# Substitutions in a minibinder against a DnaK suppressor-like protein

The target is a DnaK suppressor protein-like N-terminal domain-containing protein from Gammaproteobacteria.

Target sequence: MTEVRTRLDWLKKRKAELEQRIEAIKRDYAEGLSADSSEQAIELENAEVLAEIQRLAVNELVDINQELRRLQQAQEDE

Starting binder: DRKRRILKYYRILAIFQKIVMEFMRELEEEGGDGEEFEILMKIWDYLDKIIESMIEILLKGNVNPKDLKEDIEIIAEALR

Computed backbone of the complex, before any changes:
Amino acid sequence: MTEVRTRLDWLKKRKAELEQRIEAIKRDYAEGLSADSSEQAIELENAEVLAEIQRLAVNELVDINQELRRLQQAQEDE
Amino acid sequence: DRKRRILKYYRILAIFQKIVMEFMRELEEEGGDGEEFEILMKIWDYLDKIIESMIEILLKGNVNPKDLKEDIEIIAEALR
Repeated sequence: MTEVRTRLDWLKKRKAELEQRIEAIKRDYAEGLSADSSEQAIELENAEVLAEIQRLAVNELVDINQELRRLQQAQEDE
Repeated sequence: DRKRRILKYYRILAIFQKIVMEFMRELEEEGGDGEEFEILMKIWDYLDKIIESMIEILLKGNVNPKDLKEDIEIIAEALR
């Protein structure tokens, strides 16, 4: 019983942190682009790497949401 | 290049985090206790701190790949 509650709290915290990570990537991407073509080429290389990290974080968020729904159902059955 | 190397390390760390999550799922099914879950949660959190540091380096452009490589090798050795 206590373990289910502890895991729920932990997963909610991880979900919030992942959401913050995704938002930080979006915000920096919007701020980092410039009109200077040489600087833009460097920023595009960074954007490619950050886009992949964002994709992986979104996939992780899907997994965490599935686990949250599973544990929330178990708690409701109590 | 350094940025692609950081992406490689990120993928490795993300795999470790998924493995830790799978261990938690197995413990749930087997009736593991809270102490085992707490240890796994701490391991996951530590891995995530390294990932956040790597993302901060990418976002700010302050890259030192030698420090990241050493951290990754420590984690890989621990998982043997």

All structures and binding effects described here are computed, and none is measured.

## Glutamate 28 to histidine

In the starting design, the initial incumbent, Glu28 of helix 1 packs against target Arg7 and forms a salt bridge with it, close to the like charge of target Glu67. With histidine here, the variant is predicted to bind more weakly. It yields no reliable pose, so the lost salt bridge is only a possible cause, and the substitution is dropped.

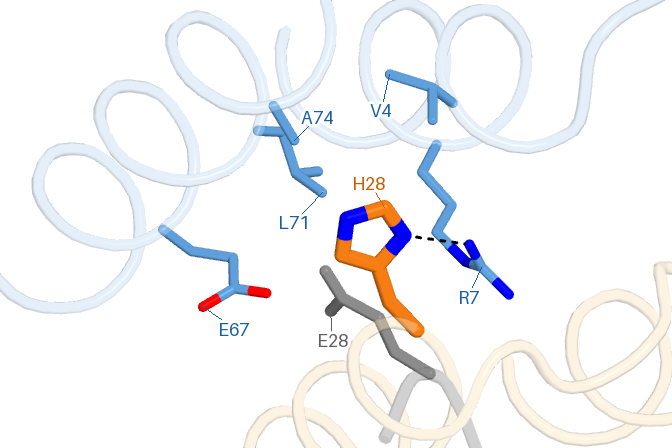
Glutamate 28 (gray, old) to histidine (orange, new), with target Val4, Arg7, Glu67, Leu71 and Ala74 in blue. These views use one predicted model apiece and draw its polar contacts as dashes; a bond that most other predictions lack is treated as absent in the text.

## Aspartate 1 to lysine

The binder's terminal Asp1 lies near another acid, target Glu45. The lysine variant matches the incumbent in predicted binding. Lys1 forms a salt bridge with Glu45, perhaps worth little at a mobile chain end. A tie leaves the incumbent in place.

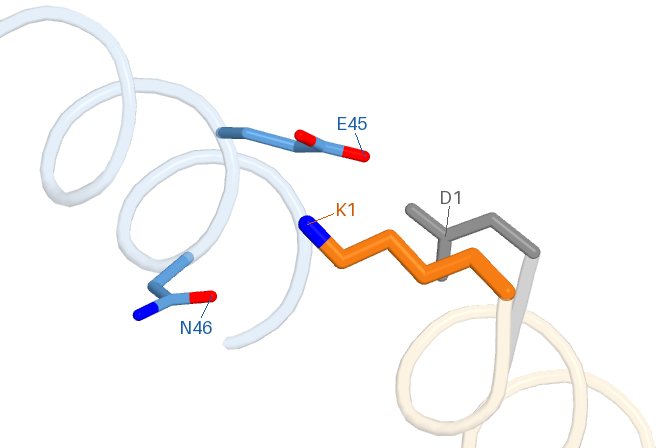
Aspartate 1 to lysine, with target Glu45 and Asn46.

## Glutamine 17 to methionine

Gln17, in helix 1, only grazes target Glu60. If the binder takes on methionine here, its engagement is expected to be impaired. The complex cannot be modelled with confidence, and so slight an original contact does not explain the loss.

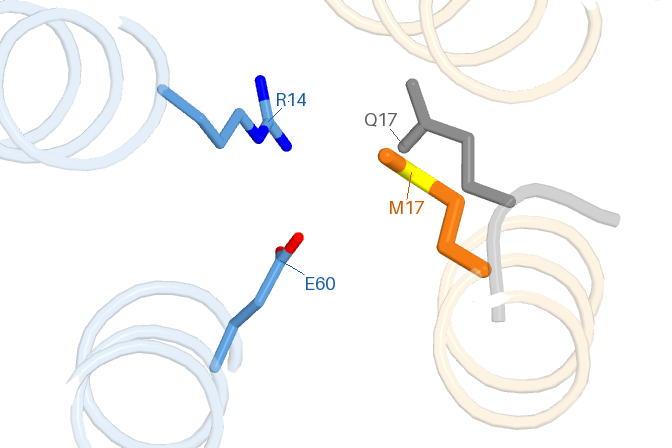
Glutamine 17 to methionine, with target Arg14 and Glu60.

## Arginine 4 to lysine

Arg4, in helix 1, makes no lasting contact with the target. Lysine in its place brings no predicted change in binding. It too stays unengaged, and keeping the charge probably makes the exchange easy to tolerate.

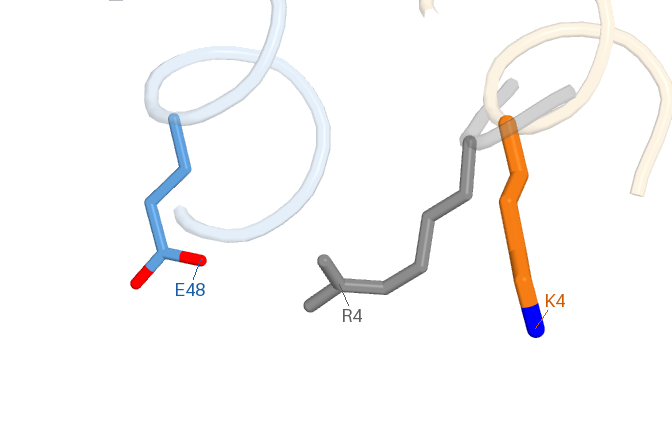
Arginine 4 to lysine, with target Glu48.

## Glycine 32 to tyrosine

Gly32, in the loop between the binder's first two helices, brushes target Glu3. With tyrosine here, the variant is predicted to bind as strongly as the incumbent. The ring finds no steady partner, and a new salt bridge from binder Glu29 to target Arg70 brings no evident benefit.

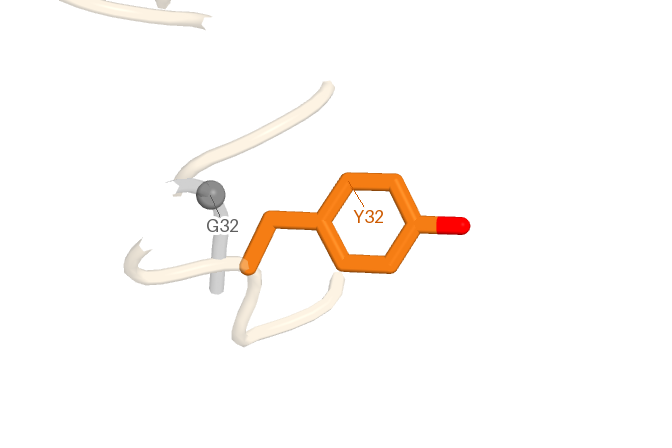
Glycine 32 to tyrosine, with no target residue near enough to draw.

## Arginine 25 to aspartate

Arg25, in helix 1, pairs with target Glu67 but also sits near target Arg70. The aspartate variant equals the incumbent in computed binding. Asp25 pairs with target Arg7 while approaching Glu67, so one balance of attraction and repulsion may simply replace another.

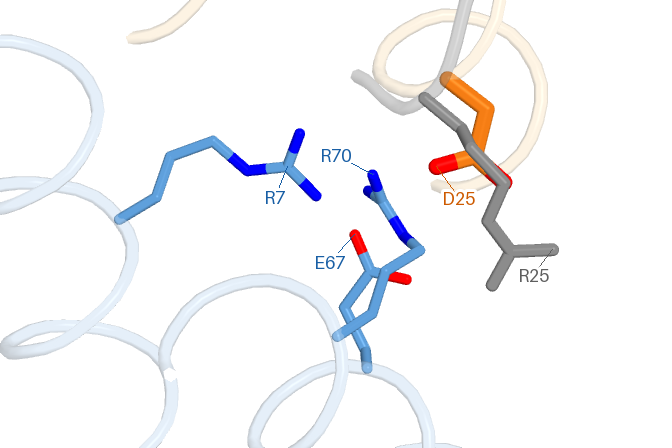
Arginine 25 to aspartate, with target Arg7, Glu67 and Arg70.

## Phenylalanine 37 to tyrosine

Phe37, in helix 2, rests against target Glu3 and Arg7. Tyrosine here is expected to impair engagement. No dependable pose emerges, leaving it unclear why this design responds poorly to one added hydroxyl.

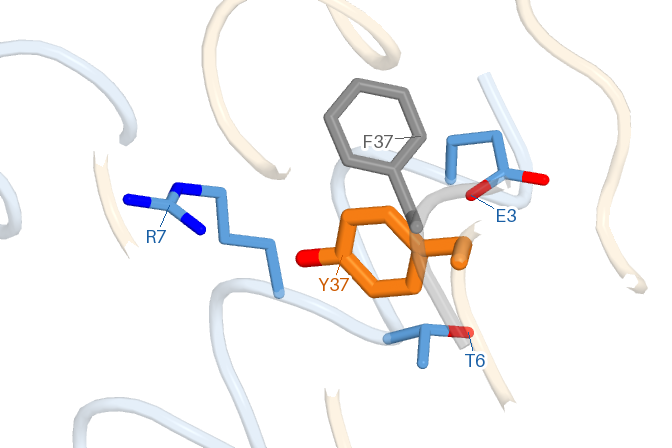
Phenylalanine 37 to tyrosine, with target Glu3, Thr6 and Arg7.

## Isoleucine 55 to aspartate

Ile55, in helix 2, lies against target Arg21 and Ile53. Aspartate in its place gives a worse predicted binder. Its pose is uncertain, but a short, charged side chain plausibly suits the nonpolar Ile53 poorly, even with an arginine nearby.

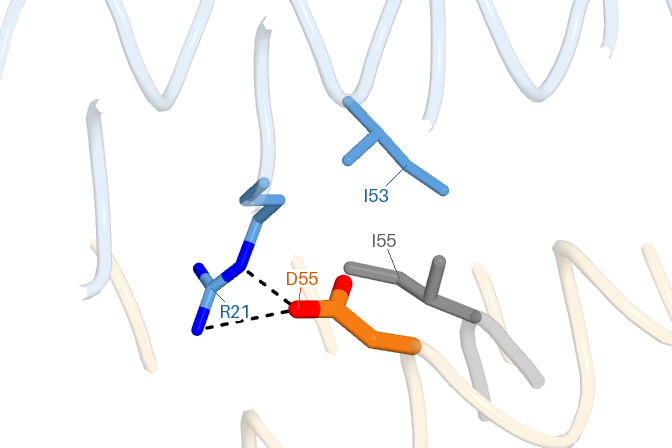
Isoleucine 55 to aspartate, with target Arg21 and Ile53.

## Lysine 3 to tyrosine

Lys3, in helix 1, touches target Asn46 and hydrogen-bonds to it. The tyrosine variant is computed to bind about as well as the incumbent. The ring spreads over target Glu45, Asn46 and Val49, but the hydrogen bond goes, as does one from binder Tyr10 to the backbone of target Ile53. Gains and losses may cancel.

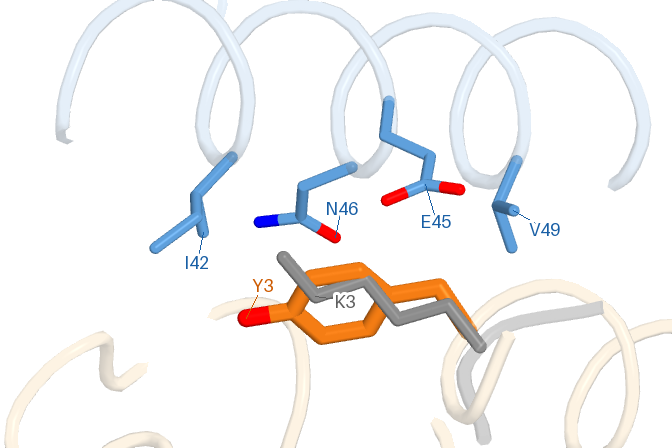
Lysine 3 to tyrosine, with target Ile42, Glu45, Asn46 and Val49.

## Glycine 34 to leucine

Gly34, at the start of helix 2, makes a backbone hydrogen bond to target Glu3. The leucine variant is predicted to outbind the incumbent by a wide margin and replaces it. Leu34 packs against target Glu3 and Thr6, while binder Trp44 and Leu58 gain contact with target Ile64 and Ile53, respectively. Some contacts elsewhere lapse, but leucine covers surface that glycine cannot and generally favors a helix, and both effects may contribute.

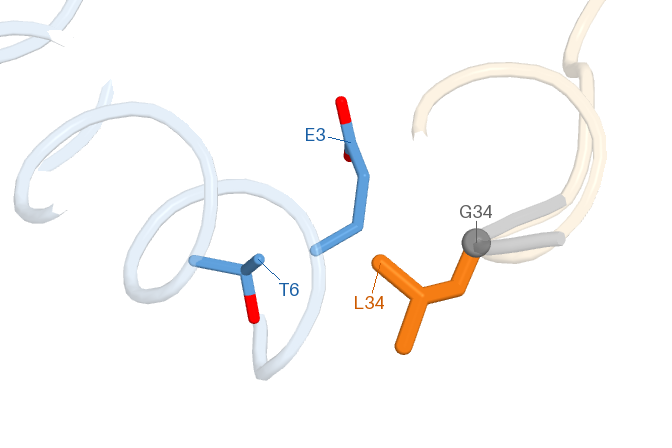
Glycine 34 to leucine, with target Glu3 and Thr6.

## Leucine 59 to arginine

At the far end of helix 2, Leu59 contacts target Ile25, Asp28 and Leu50. If the binder takes on arginine here, its engagement is expected to be enhanced, and this substitution is carried forward with Leu34. Arg59 forms a salt bridge with target Asp28 and lies against target Ala24 and Ile53. Its hydrocarbon stem and charged tip seem to suit a nonpolar patch edged by an acid.

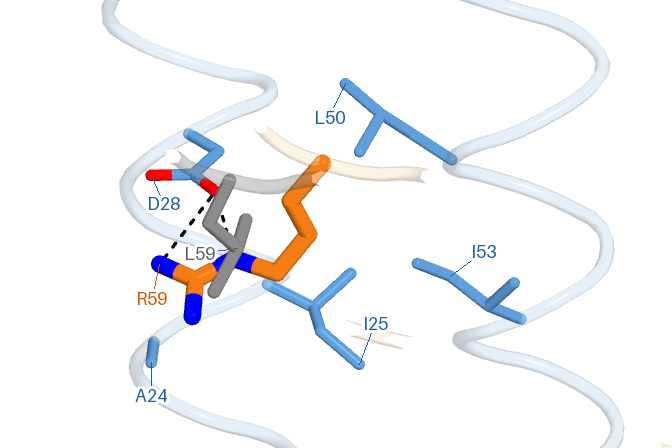
Leucine 59 to arginine, with target Ala24, Ile25, Asp28, Leu50 and Ile53.

## Phenylalanine 37 to tyrosine, alongside Leu34 and Arg59

In the new incumbent, Phe37 still rests on target Glu3 and Arg7. Tyrosine now brings no predicted change in binding and is not retained. It keeps both contacts and adds a hydrogen bond to Arg7. Since the same substitution harms the starting design, the improved interface may be more tolerant of it.

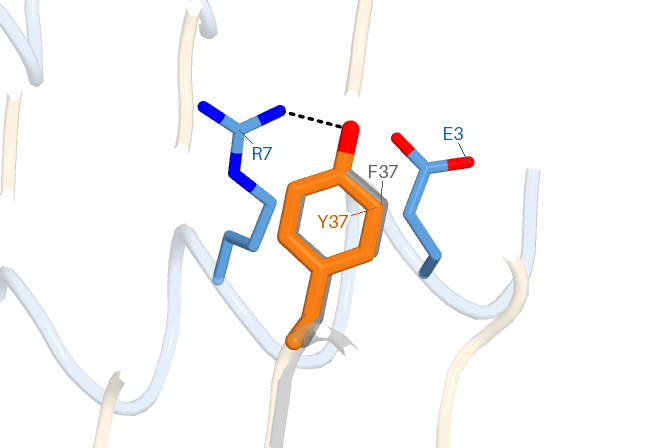
Phenylalanine 37 to tyrosine, with target Glu3 and Arg7.

## Arginine 25 to glutamate

Binder Arg25 bridges to target Glu67 and now also leans on target Arg70. With glutamate here, the variant is predicted to bind far more weakly than the incumbent. Glu25 sits near the like charge of Glu67, and binder Lys18 loses its salt bridge to target Asp63. Unlike the earlier aspartate, it finds no compensating bridge to target Arg7, which may explain the difference, although the two variants also have different parents.

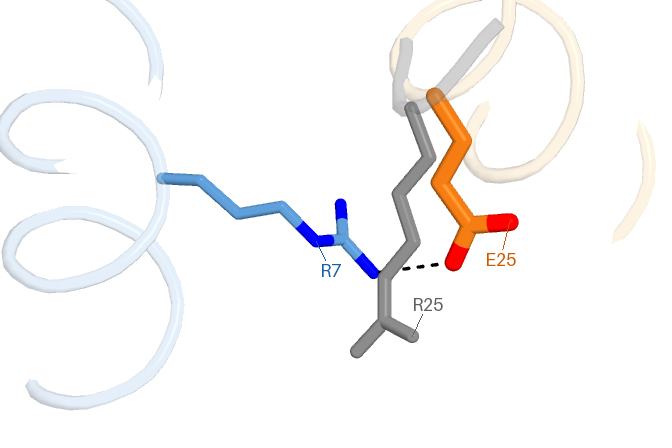
Arginine 25 to glutamate, with target Arg7 and the old binder overlaid on the new pose.

## Methionine 41 to glutamine

Met41, in helix 2, nestles against target Arg7 and Trp10. The glutamine variant falls far short of the incumbent in predicted binding. Gln41 keeps only the Trp10 contact, the binder shifts, and its Leu34 leaves target Glu3. A polar amide is probably a poor replacement for a flexible, nonpolar side chain beside the tryptophan ring.

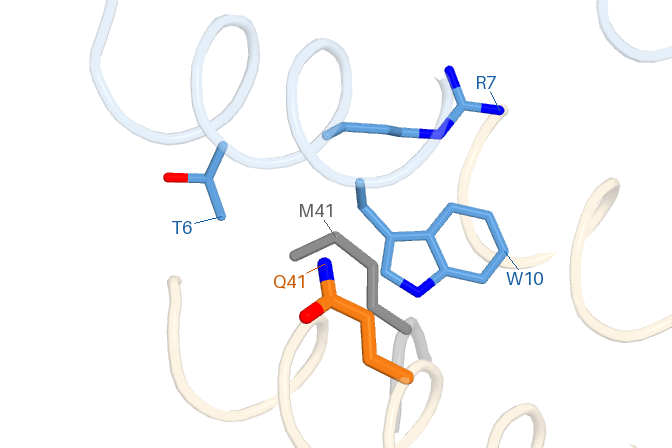
Methionine 41 to glutamine, with target Thr6, Arg7 and Trp10.

## Glutamate 52 to valine

In the incumbent, Glu52 of helix 2 makes only glancing contact with target Arg21. With valine here, engagement is expected to be preserved. Val52 is just as marginal, suggesting that the position contributes little, and the incumbent stands.

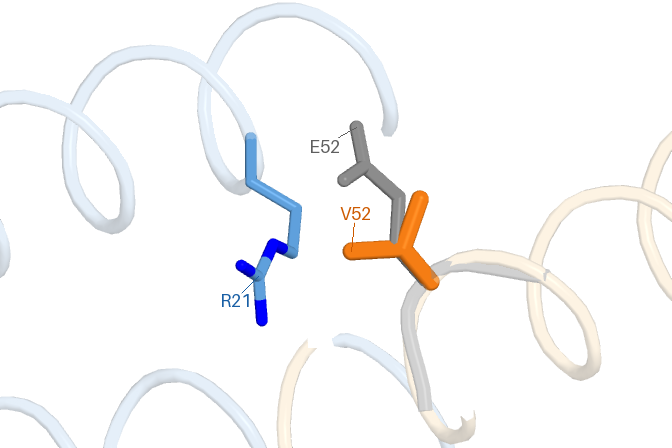
Glutamate 52 to valine, with target Arg21.

## Isoleucine 51 to asparagine

Ile51, in helix 2, scarcely reaches target Arg21 and Glu60. Asparagine in its place makes a worse binder in the prediction. Asn51 has no stable target contact, and binder Arg59 leaves target Ala24. These small changes explain little; isoleucine may instead support the binder's own helical packing.

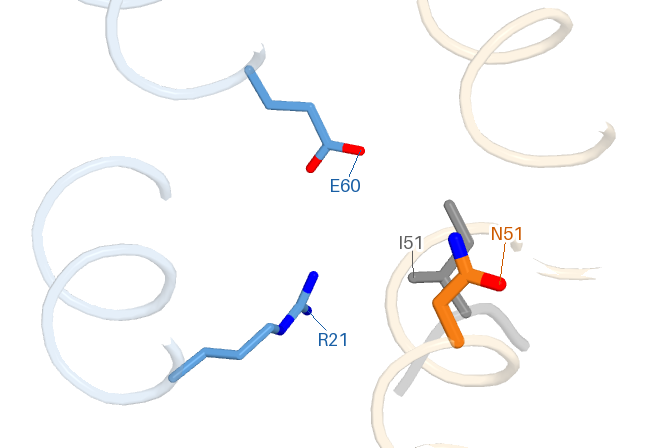
Isoleucine 51 to asparagine, with target Arg21 and Glu60.

## Tryptophan 44 to glutamate

Trp44, in helix 2, packs against target Trp10, Arg14 and Ile64. The glutamate variant is computed to bind more weakly than the incumbent. The pose shifts, and Glu44 pairs with target Lys13 while lying near the like charge of target Glu17. That salt bridge apparently cannot replace a broad aromatic surface.

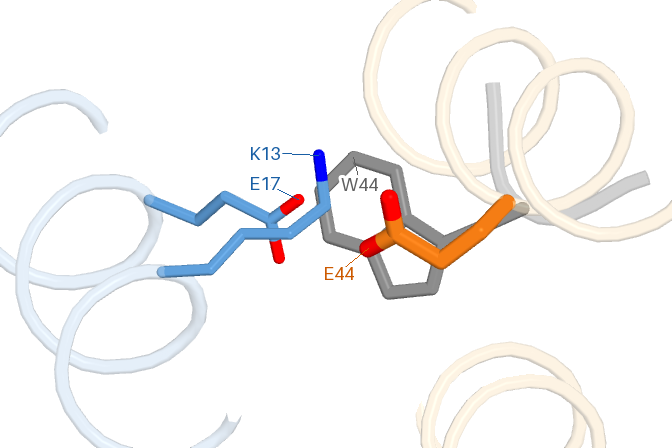
Tryptophan 44 to glutamate, with target Lys13 and Glu17 and the old binder overlaid on the new pose.

## Glutamate 28 to histidine, alongside Leu34 and Arg59

Binder Glu28 now bridges to target Arg7 and Arg70, still close to target Glu67. The histidine variant is predicted to outbind the incumbent and succeeds it. His28 hydrogen-bonds to target Glu3, binder Arg25 settles against Glu67, and binder Glu52 pairs with target Arg21. Relief of repulsion may outweigh the lost bridges here, whereas the starting design, without Leu34 and Arg59, perhaps depends more on its bridge to Arg7.

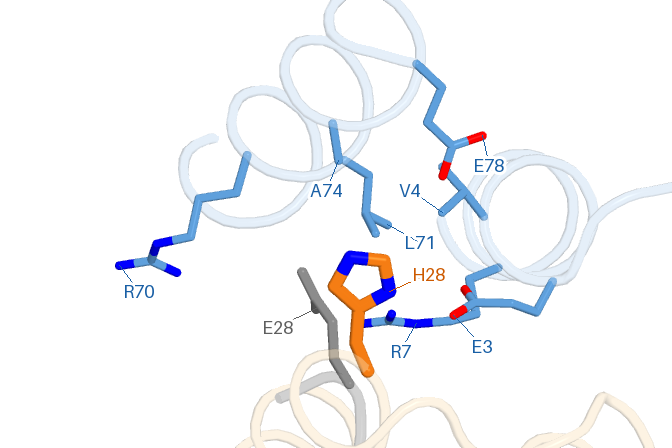
Glutamate 28 to histidine, with nearby target residues including Glu3, Val4, Arg7 and Arg70.

## The resulting design and what the target favors

The best design combines glycine 34 to leucine, leucine 59 to arginine and glutamate 28 to histidine. It is predicted to bind far better than the start, with a confidently modelled interface.

Final binder: DRKRRILKYYRILAIFQKIVMEFMRELHEEGGDLEEFEILMKIWDYLDKIIESMIEILRKGNVNPKDLKEDIEIIAEALR

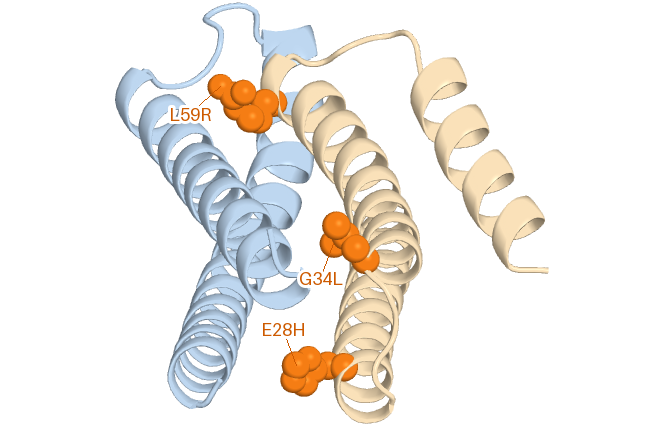
The final complex, with the target pale blue, the binder pale orange and the side chains that differ from the start as orange spheres.

The predictions favor a largely nonpolar face along binder helix 2. Leucine at 34, an aromatic ring at 37, methionine at 41 and tryptophan at 44 cover target Glu3, Thr6, Arg7, Trp10 and Arg14. Farther along, binder Ile55 and Leu58 meet the patch formed by target Val49, Leu50 and Ile53, and a long, positive side chain at 59 reaches target Asp28.

On helix 1, binder Leu7, Tyr10, Met21 and Met24 add packing, and Arg2, Arg11 and Lys18 pair with target Glu45, Glu52 and Asp63, although none of these positions is varied. Near target Glu67, the predictions favor keeping arginine at binder position 25 and, once Leu34 and Arg59 are present, placing histidine at 28.

They disfavor the polar or acidic replacements tried at binder positions 41, 44, 51 and 55, methionine at 17, and an acid at 25 without a positive partner. The substitutions at 1, 3, 4, 32 and 52 make little predicted difference, even where they add contacts. Positions 28 and 37 suggest that an outcome in one design should not be assumed to hold in another.